The target was a UBC core domain-containing protein from unclassified Theionarchaea, and the sequence used may represent one domain of it.

Target sequence: MSLAAGINVLPERIAQEYLLFRRDAPSFSIVGQDMTHYIGFIAGRGLYRDGIFPIELEMTENYPYDPPIVTIWSKIWHPNLKSKDPPLIIHWEGGKPVHWDFDIHIITSDWLPGNNLLMVIRKLQLLLSCFDNPSVETAFNPNDPINPDAARQYKKDVDRFKKTARDWIRTYSTWDNFWTIKNRIVSRPPR

The site combined a strand segment and adjoining loop (Phe41 to Arg45), a helical stretch bearing Arg122, Gln125, Leu126 and Ser129, and an aromatic helical patch of Trp175, Phe178 and Trp179 beside Asp176. The binder was a 64-residue minibinder that faced this site with two helices.

Starting binder sequence: MSAAELRALERVNDLKNGLLYRAGEVIPENVPSKAERDRQQARVFRLVEKAADRLQRRLERRAR

Computed backbone of the complex, before any changes:
Amino acid sequence: MSLAAGINVLPERIAQEYLLFRRDAPSFSIVGQDMTHYIGFIAGRGLYRDGIFPIELEMTENYPYDPPIVTIWSKIWHPNLKSKDPPLIIHWEGGKPVHWDFDIHIITSDWLPGNNLLMVIRKLQLLLSCFDNPSVETAFNPNDPINPDAARQYKKDVDRFKKTARDWIRTYSTWDNFWTIKNRIVSRPPR
Amino acid sequence: MSAAELRALERVNDLKNGLLYRAGEVIPENVPSKAERDRQQARVFRLVEKAADRLQRRLERRAR
Repeated sequence: MSLAAGINVLPERIAQEYLLFRRDAPSFSIVGQDMTHYIGFIAGRGLYRDGIFPIELEMTENYPYDPPIVTIWSKIWHPNLKSKDPPLIIHWEGGKPVHWDFDIHIITSDWLPGNNLLMVIRKLQLLLSCFDNPSVETAFNPNDPINPDAARQYKKDVDRFKKTARDWIRTYSTWDNFWTIKNRIVSRPPR
Repeated sequence: MSAAELRALERVNDLKNGLLYRAGEVIPENVPSKAERDRQQARVFRLVEKAADRLQRRLERRAR
């Protein structure tokens, strides 16, 4: 160990995570030649079936001591995923995608340097796959919501909650949306 | 859910994601009409979703 923490670990960590993604995240690819920047999707299951959820992941300067930047490029109705109010609204109408950031516990209060990008993808996959699963507190948890509006609707009127979630999937989480977003991201100037 | 069951579910999800991604790359190269590409993509979505649901239900029954 020849350097301060973070400098030597990051290059070796970048290569390790790239190999993990090639093996275990087949719907993701690096942006251009940047092994710290990923774009891909998760296909939903259960309630979130038919949804293609675009995910952008960026290692930050102090990664993994700081969490990555994670961007979901579609609007989602879910108690444990909350889109921030966007500073830039790219309306889907007129061929522009909606841009949303989100918060989840793993990349906010629960991040640890031992976490990695694949773990973020695994958590997101569970959140979008395990509705009505007996293990709901670990994958779908309306009792500790980061999106309290969705959690309240779920508790008060589950049929209305499901309809809103399904309507948002049909509107925002489409196949065409993903490819439009991917093409725009790969056309950006390098970070 | 056991660790083995969770790992199996993860591999089902990875397979679904990979097949859909691969179809998105391959179908446009081999099918010039957008309408036909959309039809083939919709068919692939249905088949992959059906297979993933069947496998997931089998895993859920074994967990009981």

All structures and binding effects described here were computed, and none is an experimental finding. Every mutation refers to the binder, and each round was built on and compared with the reference, the best design up to that point.

In round 1, the Asp14Gln/Lys34Asn variant was predicted to bind worse than the starting design, which remained the reference. Asp14, on the first helix, had formed a salt bridge with target Arg122 while lying near the like-charged target Asp24. Gln14 rested against that aspartate but gave up the bridge, and Asn34 lost the marginal contact of Lys34 with target Asp176. The salt bridge may have been worth more than relief from repulsion.

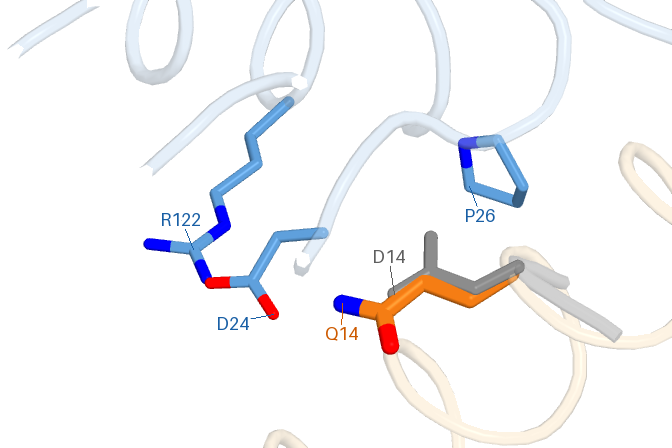
Asp14Gln beside target Asp24, Pro26 and Arg122, with the old side chain in gray, the new one in orange and target residues in blue. Each close-up shows one of several predicted models, with close polar atoms joined by dashes; some don't hold up in repeat predictions, and the text doesn't count them.

The Lys16Arg/Gly24Ser variant of round 2 was expected to show stronger binding and became the reference. Lys16 had hydrogen-bonded to the backbone of target Gly44. Arg16, whose guanidinium group offers more donors, also reached the backbone of target Ala43, although it remained near the positive target Arg45. Ser24 settled against target Trp175 and Trp179, which glycine had only grazed. Either change could have supplied the gain.

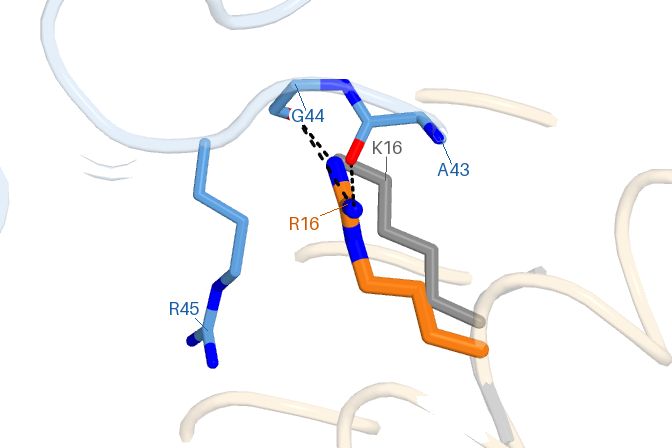
Lys16Arg with target Ala43, Gly44 and Arg45.

Round 3 tested Leu9Phe/Tyr21Met; predicted target binding was enhanced, and both mutations were carried forward. Leu9 had scarcely reached the target, whereas the larger phenyl ring lay against target Arg45, Gln125, Leu126, Ser129 and Val136. Met21 kept the contacts of tyrosine with target Ser27, Phe41, Phe178 and Trp179 but lost its hydrogen bond to target Lys182. Better nonpolar coverage around binder position 9 was a plausible, though not isolated, cause.

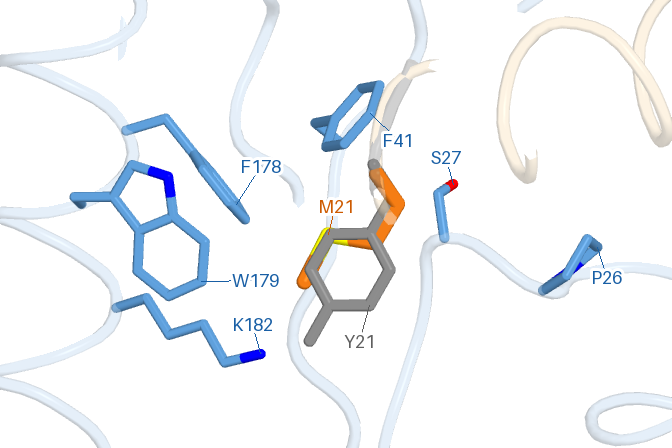
Tyr21Met among target Ser27, Phe41, Phe178, Trp179 and Lys182.

When Asn17Glu and Phe45Asp were introduced in round 4, the reference was predicted to be by far the better binder and was kept. The variant could not be placed reliably on the target. Asn17 had hydrogen-bonded to target Gln125 and the Ala43 backbone, while binder Phe45, on the second helix, had covered target Ala43, Asp50 and Ile52. An aspartate there would remove nonpolar surface and bring like charges together, which may explain the result.

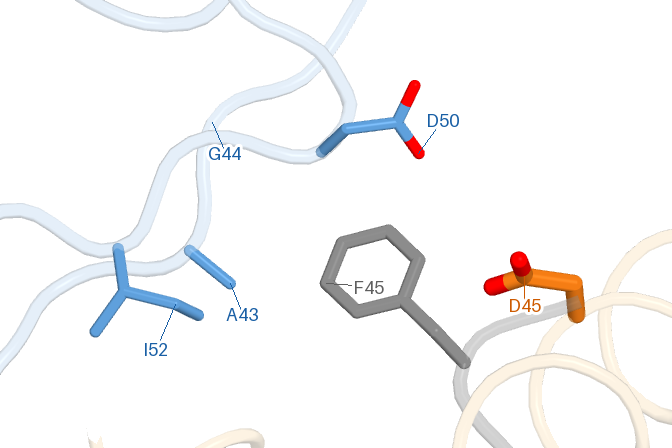
Phe45Asp near target Ala43, Gly44, Asp50 and Ile52, with the variant laid onto the earlier pose.

In round 5, the modelled interaction of the Arg7Ala/Glu25Asp variant lost strength against the reference, and the pair was dropped. Neither arginine nor alanine at binder position 7 made a lasting contact. Glu25 had leaned on target Trp179, which the shorter aspartate hardly reached. Binder Arg37 gained a salt bridge with target Asp176, however, so the contacts gave no clear explanation.

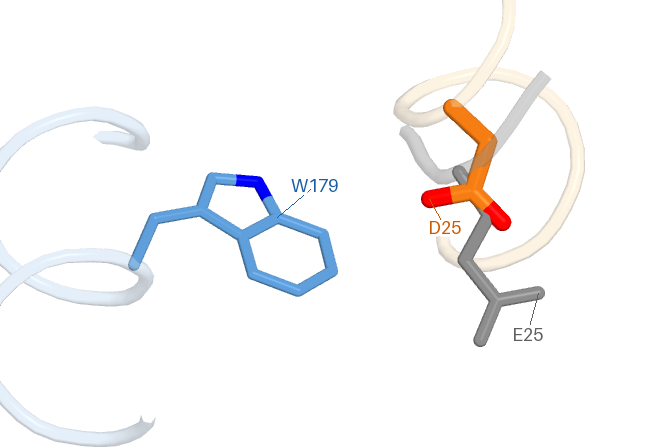
Glu25Asp next to target Trp179.

With Leu6Glu, Glu10Leu, Arg16His and Leu20Tyr in round 6, the predicted hold on the target loosened greatly, and none was retained. Leu10 still touched target Arg122 but could not form the salt bridge of glutamate, and His16 lost the backbone hydrogen bonds to target Ala43 and Gly44. Tyr20 stayed on target Phe41 but traded Trp175 for Ala43 and Ile52, while Glu6 only brushed target Leu126. The lost polar interactions were the likeliest cost.

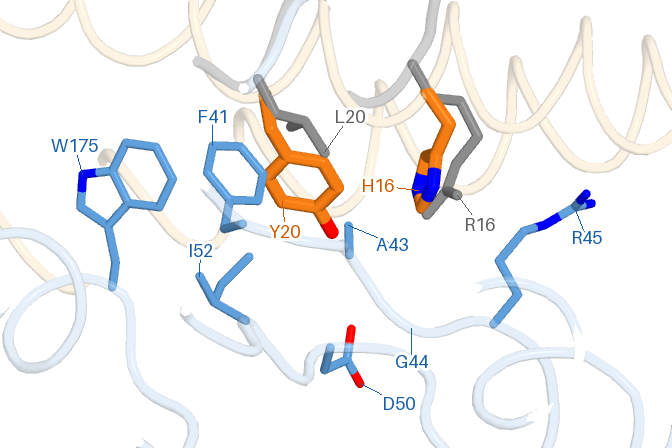
Arg16His and Leu20Tyr with target Phe41, Ala43, Gly44, Arg45, Ile52 and Trp175.

For the Arg7Ala/Asn13Thr/Asn17Glu/Pro28Tyr variant of round 7, the interface was predicted to bind better, and all four mutations entered the reference. Pro28 had made no lasting contact, whereas Tyr28 lay across target Trp175, Asp176 and Trp179 and hydrogen-bonded to both the side chain and backbone of that aspartate. Glu17 preserved the hydrogen bonds of asparagine and added packing against target Phe41 and Ile42. Thr13 stayed on target Gln125 but lost a hydrogen bond to target Arg45, and Ala7 remained outside the interface. Binder Ser24 also gained a hydrogen bond to target Trp179.

No single mutation could be credited, although the tyrosine added the most obvious new surface. The accommodation of Glu17 here suggested that Phe45Asp had been the main liability in round 4.

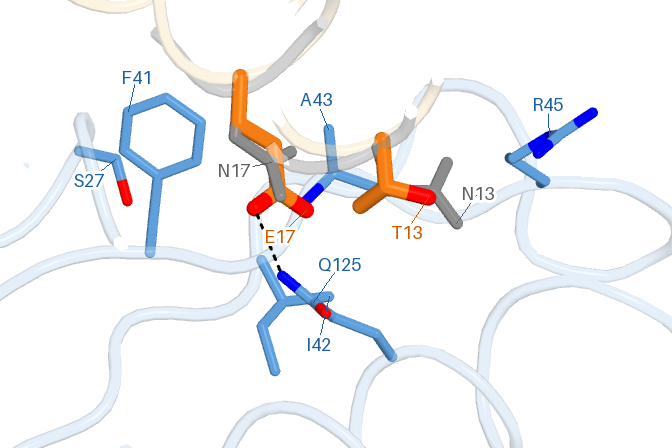
Asn17Glu and Asn13Thr with target Phe41, Ile42, Ala43, Arg45 and Gln125.

The Glu10Ala/Arg16Ile/Met21Gln/Ser24Tyr variant of round 8 was expected to show far weaker binding and was discarded. No dependable binding mode emerged, so only the former contacts could be interpreted. Alanine could not pair with target Arg122, nor could the isoleucine side chain donate hydrogen bonds to the target backbone. Glutamine would have brought a polar amide to the aromatic cluster around binder position 21, and tyrosine might have crowded target Trp175 and Trp179.

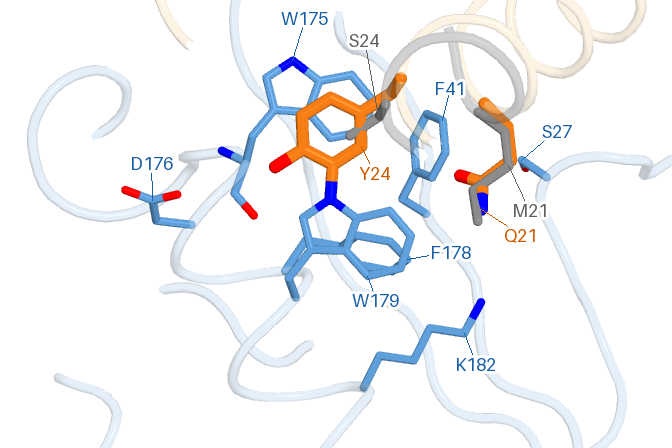
Met21Gln and Ser24Tyr with target Ser27, Phe41, Trp175, Phe178 and Trp179.

Round 9 tested Phe9His/Glu17Ile; predicted target binding was greatly diminished, and the reference stood. The more polar His9 did not maintain the contacts of phenylalanine with target Gln125, Leu126 and Ser129. Ile17 touched target Phe41, Ala43 and Trp175 but lacked the hydrogen bonds of glutamate. The binder shifted, and its Glu10 and Thr13 separated from target Arg122 and Gln125, suggesting that the replaced residues had helped seat this part of the helix.

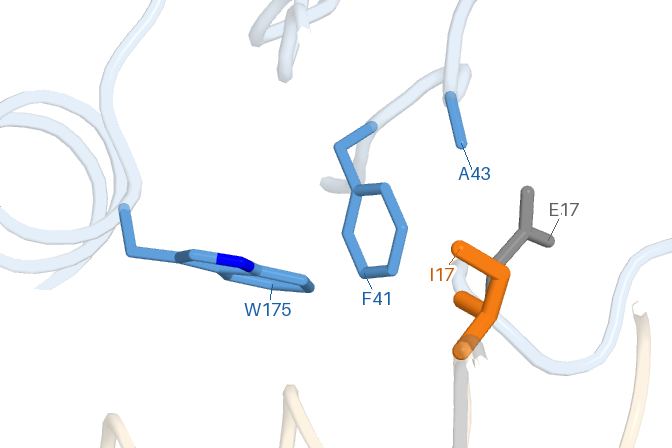
Glu17Ile with target Phe41, Ala43 and Trp175, with the old binder laid onto the new pose.

Against Thr13Leu/Leu20Tyr/Ser24Trp/Gln41Val in round 10, the reference was predicted to be much the better binder and was retained. Leu13 added contact with target Arg45, and Tyr20 again left target Trp175 for Ala43 and Ile52. Trp24 met target Trp175 and Trp179 without the hydrogen bond of serine, while binder Val41 almost lost touch with Trp175. Binder Phe9, Asp14 and Glu25 each lost a contact too, as if the added bulk had disturbed the fit along the helix.

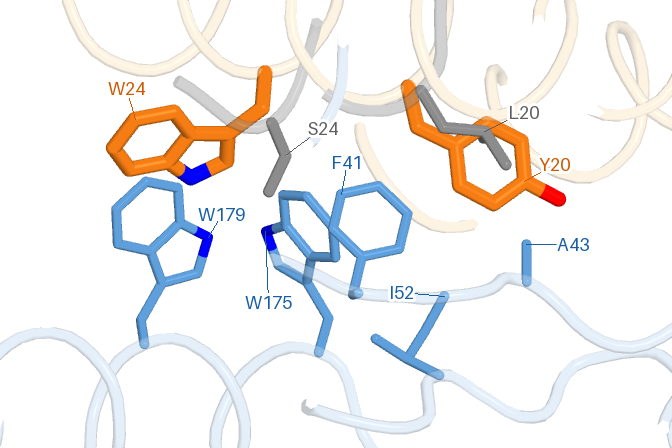
Leu20Tyr and Ser24Trp with target Phe41, Ala43, Ile52, Trp175 and Trp179.

In round 11, the modelled interaction of the Phe9Ala/Arg16Glu variant lost much strength, and neither mutation was kept. Ala9 left the patch around target Leu126 uncovered. Glu16 turned a like-charge approach to target Arg45 into a salt bridge but forfeited the backbone hydrogen bonds of arginine. The bridge between binder Glu10 and target Arg122 also disappeared. Matching the nearby charge evidently did not offset these combined losses.

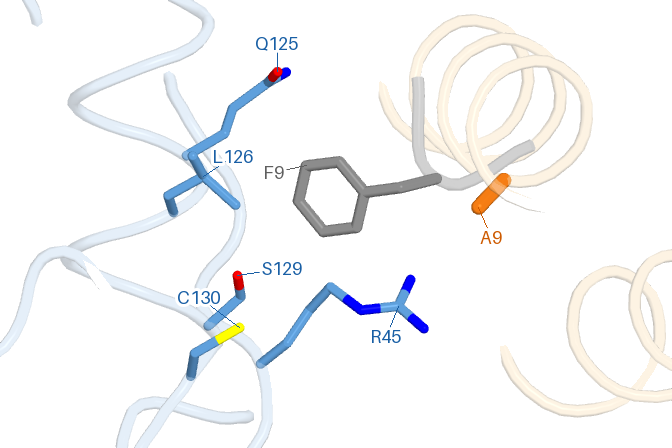
Phe9Ala with target Arg45, Gln125, Leu126, Ser129 and Cys130.

With Met1Arg, Arg16Val, Met21Ala and Tyr28Phe in round 12, the predicted hold loosened sharply, leaving the reference unchanged. Arg1 abandoned the contacts of methionine with target Val136 and Glu137, Val16 disengaged from the target, and Ala21 no longer reached target Phe178 or Trp179. Phe28 lost the hydrogen bonds to target Asp176 and only skimmed Trp179, hinting that the tyrosine hydroxyl had helped position the ring. The cost could not be apportioned among these losses.

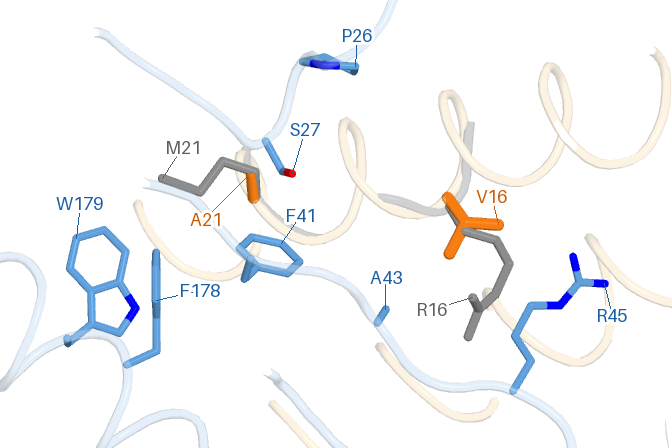
Met21Ala and Arg16Val with target Ser27, Phe41, Ala43, Arg45, Phe178 and Trp179.

For the Glu17Leu/Met21Tyr/Ser24Gly/Tyr28His variant of round 13, the interface was predicted to bind worse, and the set was dropped. Tyr21 recovered its hydrogen bond to target Lys182. However, Leu17 lacked the bonds to target Ala43 and Gln125, Gly24 lost close contact with target Trp175 and Trp179, and His28 retained only Trp179. The lost hydrogen bonds and packing probably outweighed the restored bond.

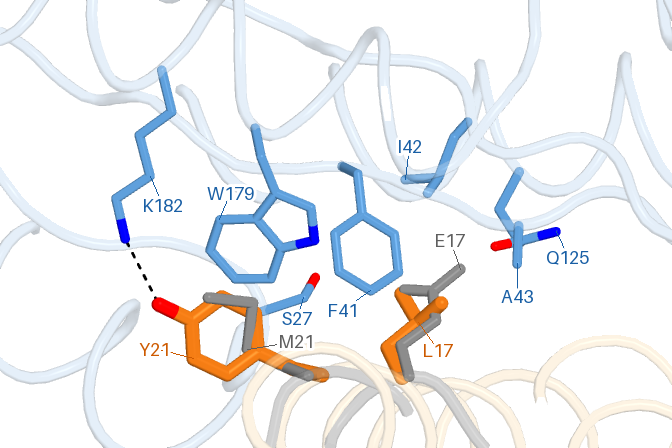
Met21Tyr and Glu17Leu with target Ser27, Phe41, Ile42, Ala43, Gln125, Trp179 and Lys182.

The Met1Asn/Gly18Met/Gln41Val/Gln56Asp variant of round 14 was expected to show much weaker binding and was not adopted. Asn1 kept target Val136 but lost Glu137, and binder Val41 stayed on target Trp175. Met18 gained packing against target Pro26 as binder Asp14 lost it. Asp56, on the second helix, bridged to target Arg45 but approached the like-charged target Asp132. These mixed changes did not readily account for so large a decline.

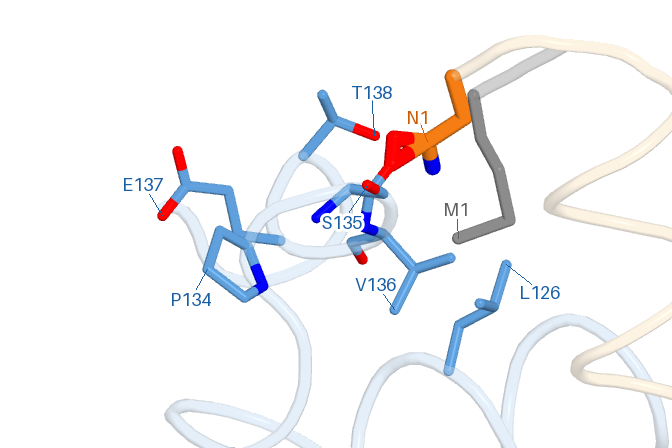
Met1Asn with target Leu126 and the stretch from Pro134 to Thr138.

Round 15 tested Glu17Trp/Leu20Glu/Ser24Met/Arg37Asn; predicted target binding was severely diminished, and the reference was kept. The model found no reliable placement for the variant. Tryptophan may have been too large for the hydrogen-bonding position by target Ala43 and Gln125, and Glu20 would have put a charge where leucine had met target Phe41 and Trp175. The bond from binder Ser24 to target Trp179 and the salt bridge from binder Arg37 to target Asp176 were presumably sacrificed as well.

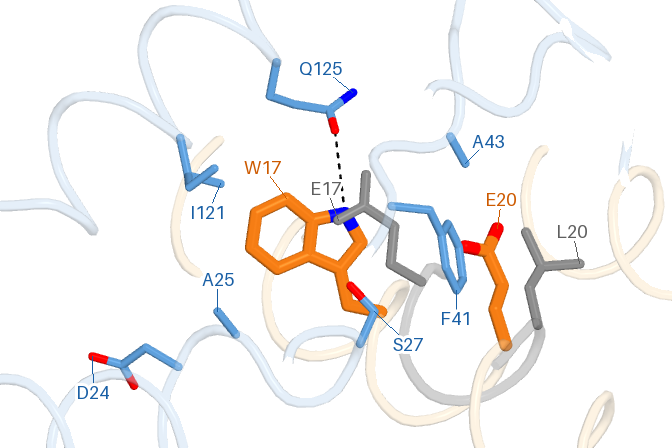
Glu17Trp and Leu20Glu with target Phe41, Ala43, Ile121 and Gln125.

When Glu25Asp and Gln41Tyr were introduced in round 16, the reference was predicted to be roughly matched, and it stayed in place. Asp25 maintained contact with target Trp179 here, unlike in round 5, so its effect appeared to depend on context. Binder Tyr41 remained on target Trp175 and added a hydrogen bond to target Asp176, while binder Lys34 lost its salt bridge to that aspartate. The gain and loss may have cancelled.

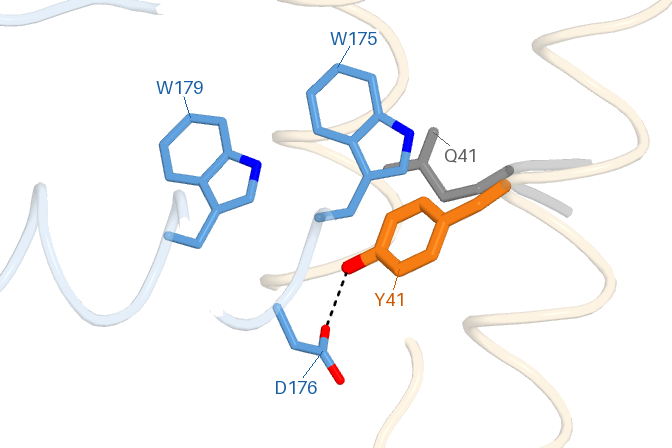
Gln41Tyr with target Trp175, Asp176 and Trp179.

In round 17, the modelled interaction of the Asp14Val/Ser24Trp variant lost strength against the reference, and the pair was discarded. Val14 touched target Asp24 and Pro26 but, like glutamine in round 1, could not form a salt bridge with target Arg122. Trp24 reached target Phe178 yet lost the hydrogen bond to target Trp179, from which binder Met21 and Glu25 also withdrew. The large ring seemed to gain contact at the expense of its neighbors.

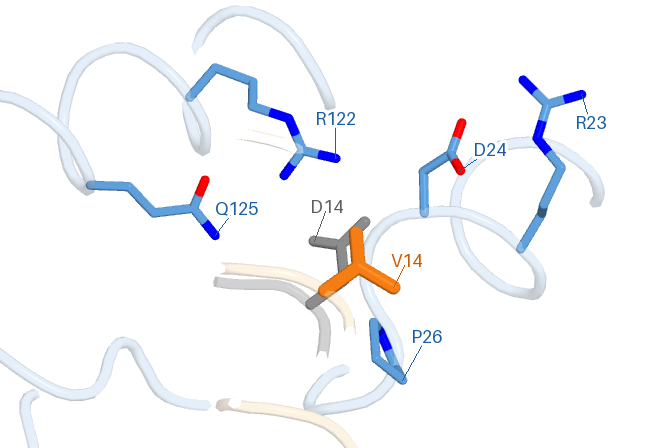
Asp14Val with target Arg23, Asp24, Pro26, Arg122 and Gln125.

The best design overall was that of round 7, carrying Arg7Ala, Leu9Phe, Asn13Thr, Lys16Arg, Asn17Glu, Tyr21Met, Gly24Ser and Pro28Tyr. It was predicted to bind far better than the starting design, and its interface was modelled with confidence.

Final binder sequence: MSAAELAAFERVTDLREGLLMRASEVIYENVPSKAERDRQQARVFRLVEKAADRLQRRLERRAR

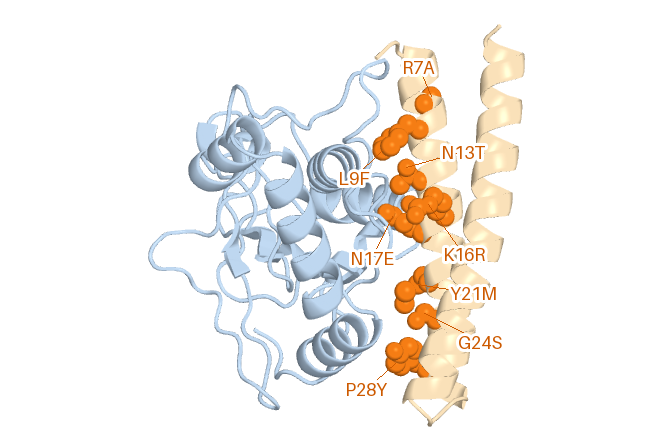
The final complex, with the target in pale blue, the binder in pale orange and side chains that differ from the start as orange spheres.

Although mutations were always tested in combination, the predictions favored a consistent pattern along the binder's first helix. At one end, they favored a large nonpolar ring at position 9 against target Leu126, and acidic residues at positions 10 and 14 paired with target Arg122. In the middle, they favored arginine at position 16 bonding to the backbone of target Ala43 and Gly44, and a hydrogen-bonding residue such as glutamate at position 17 engaging target Ala43 and Gln125. The target's aromatic surface was best served by leucine at position 20, methionine at 21, a small serine at 24 and tyrosine at 28, which also bonded to target Asp176.

The predictions disfavored variants that placed a charge at the hydrophobic binder positions 20 or 45, added bulk at 20 or 24, or exchanged the polar groups at 10, 14, 16 and 17 for nonpolar ones. New salt bridges to target Arg45 did not rescue the variants that formed them.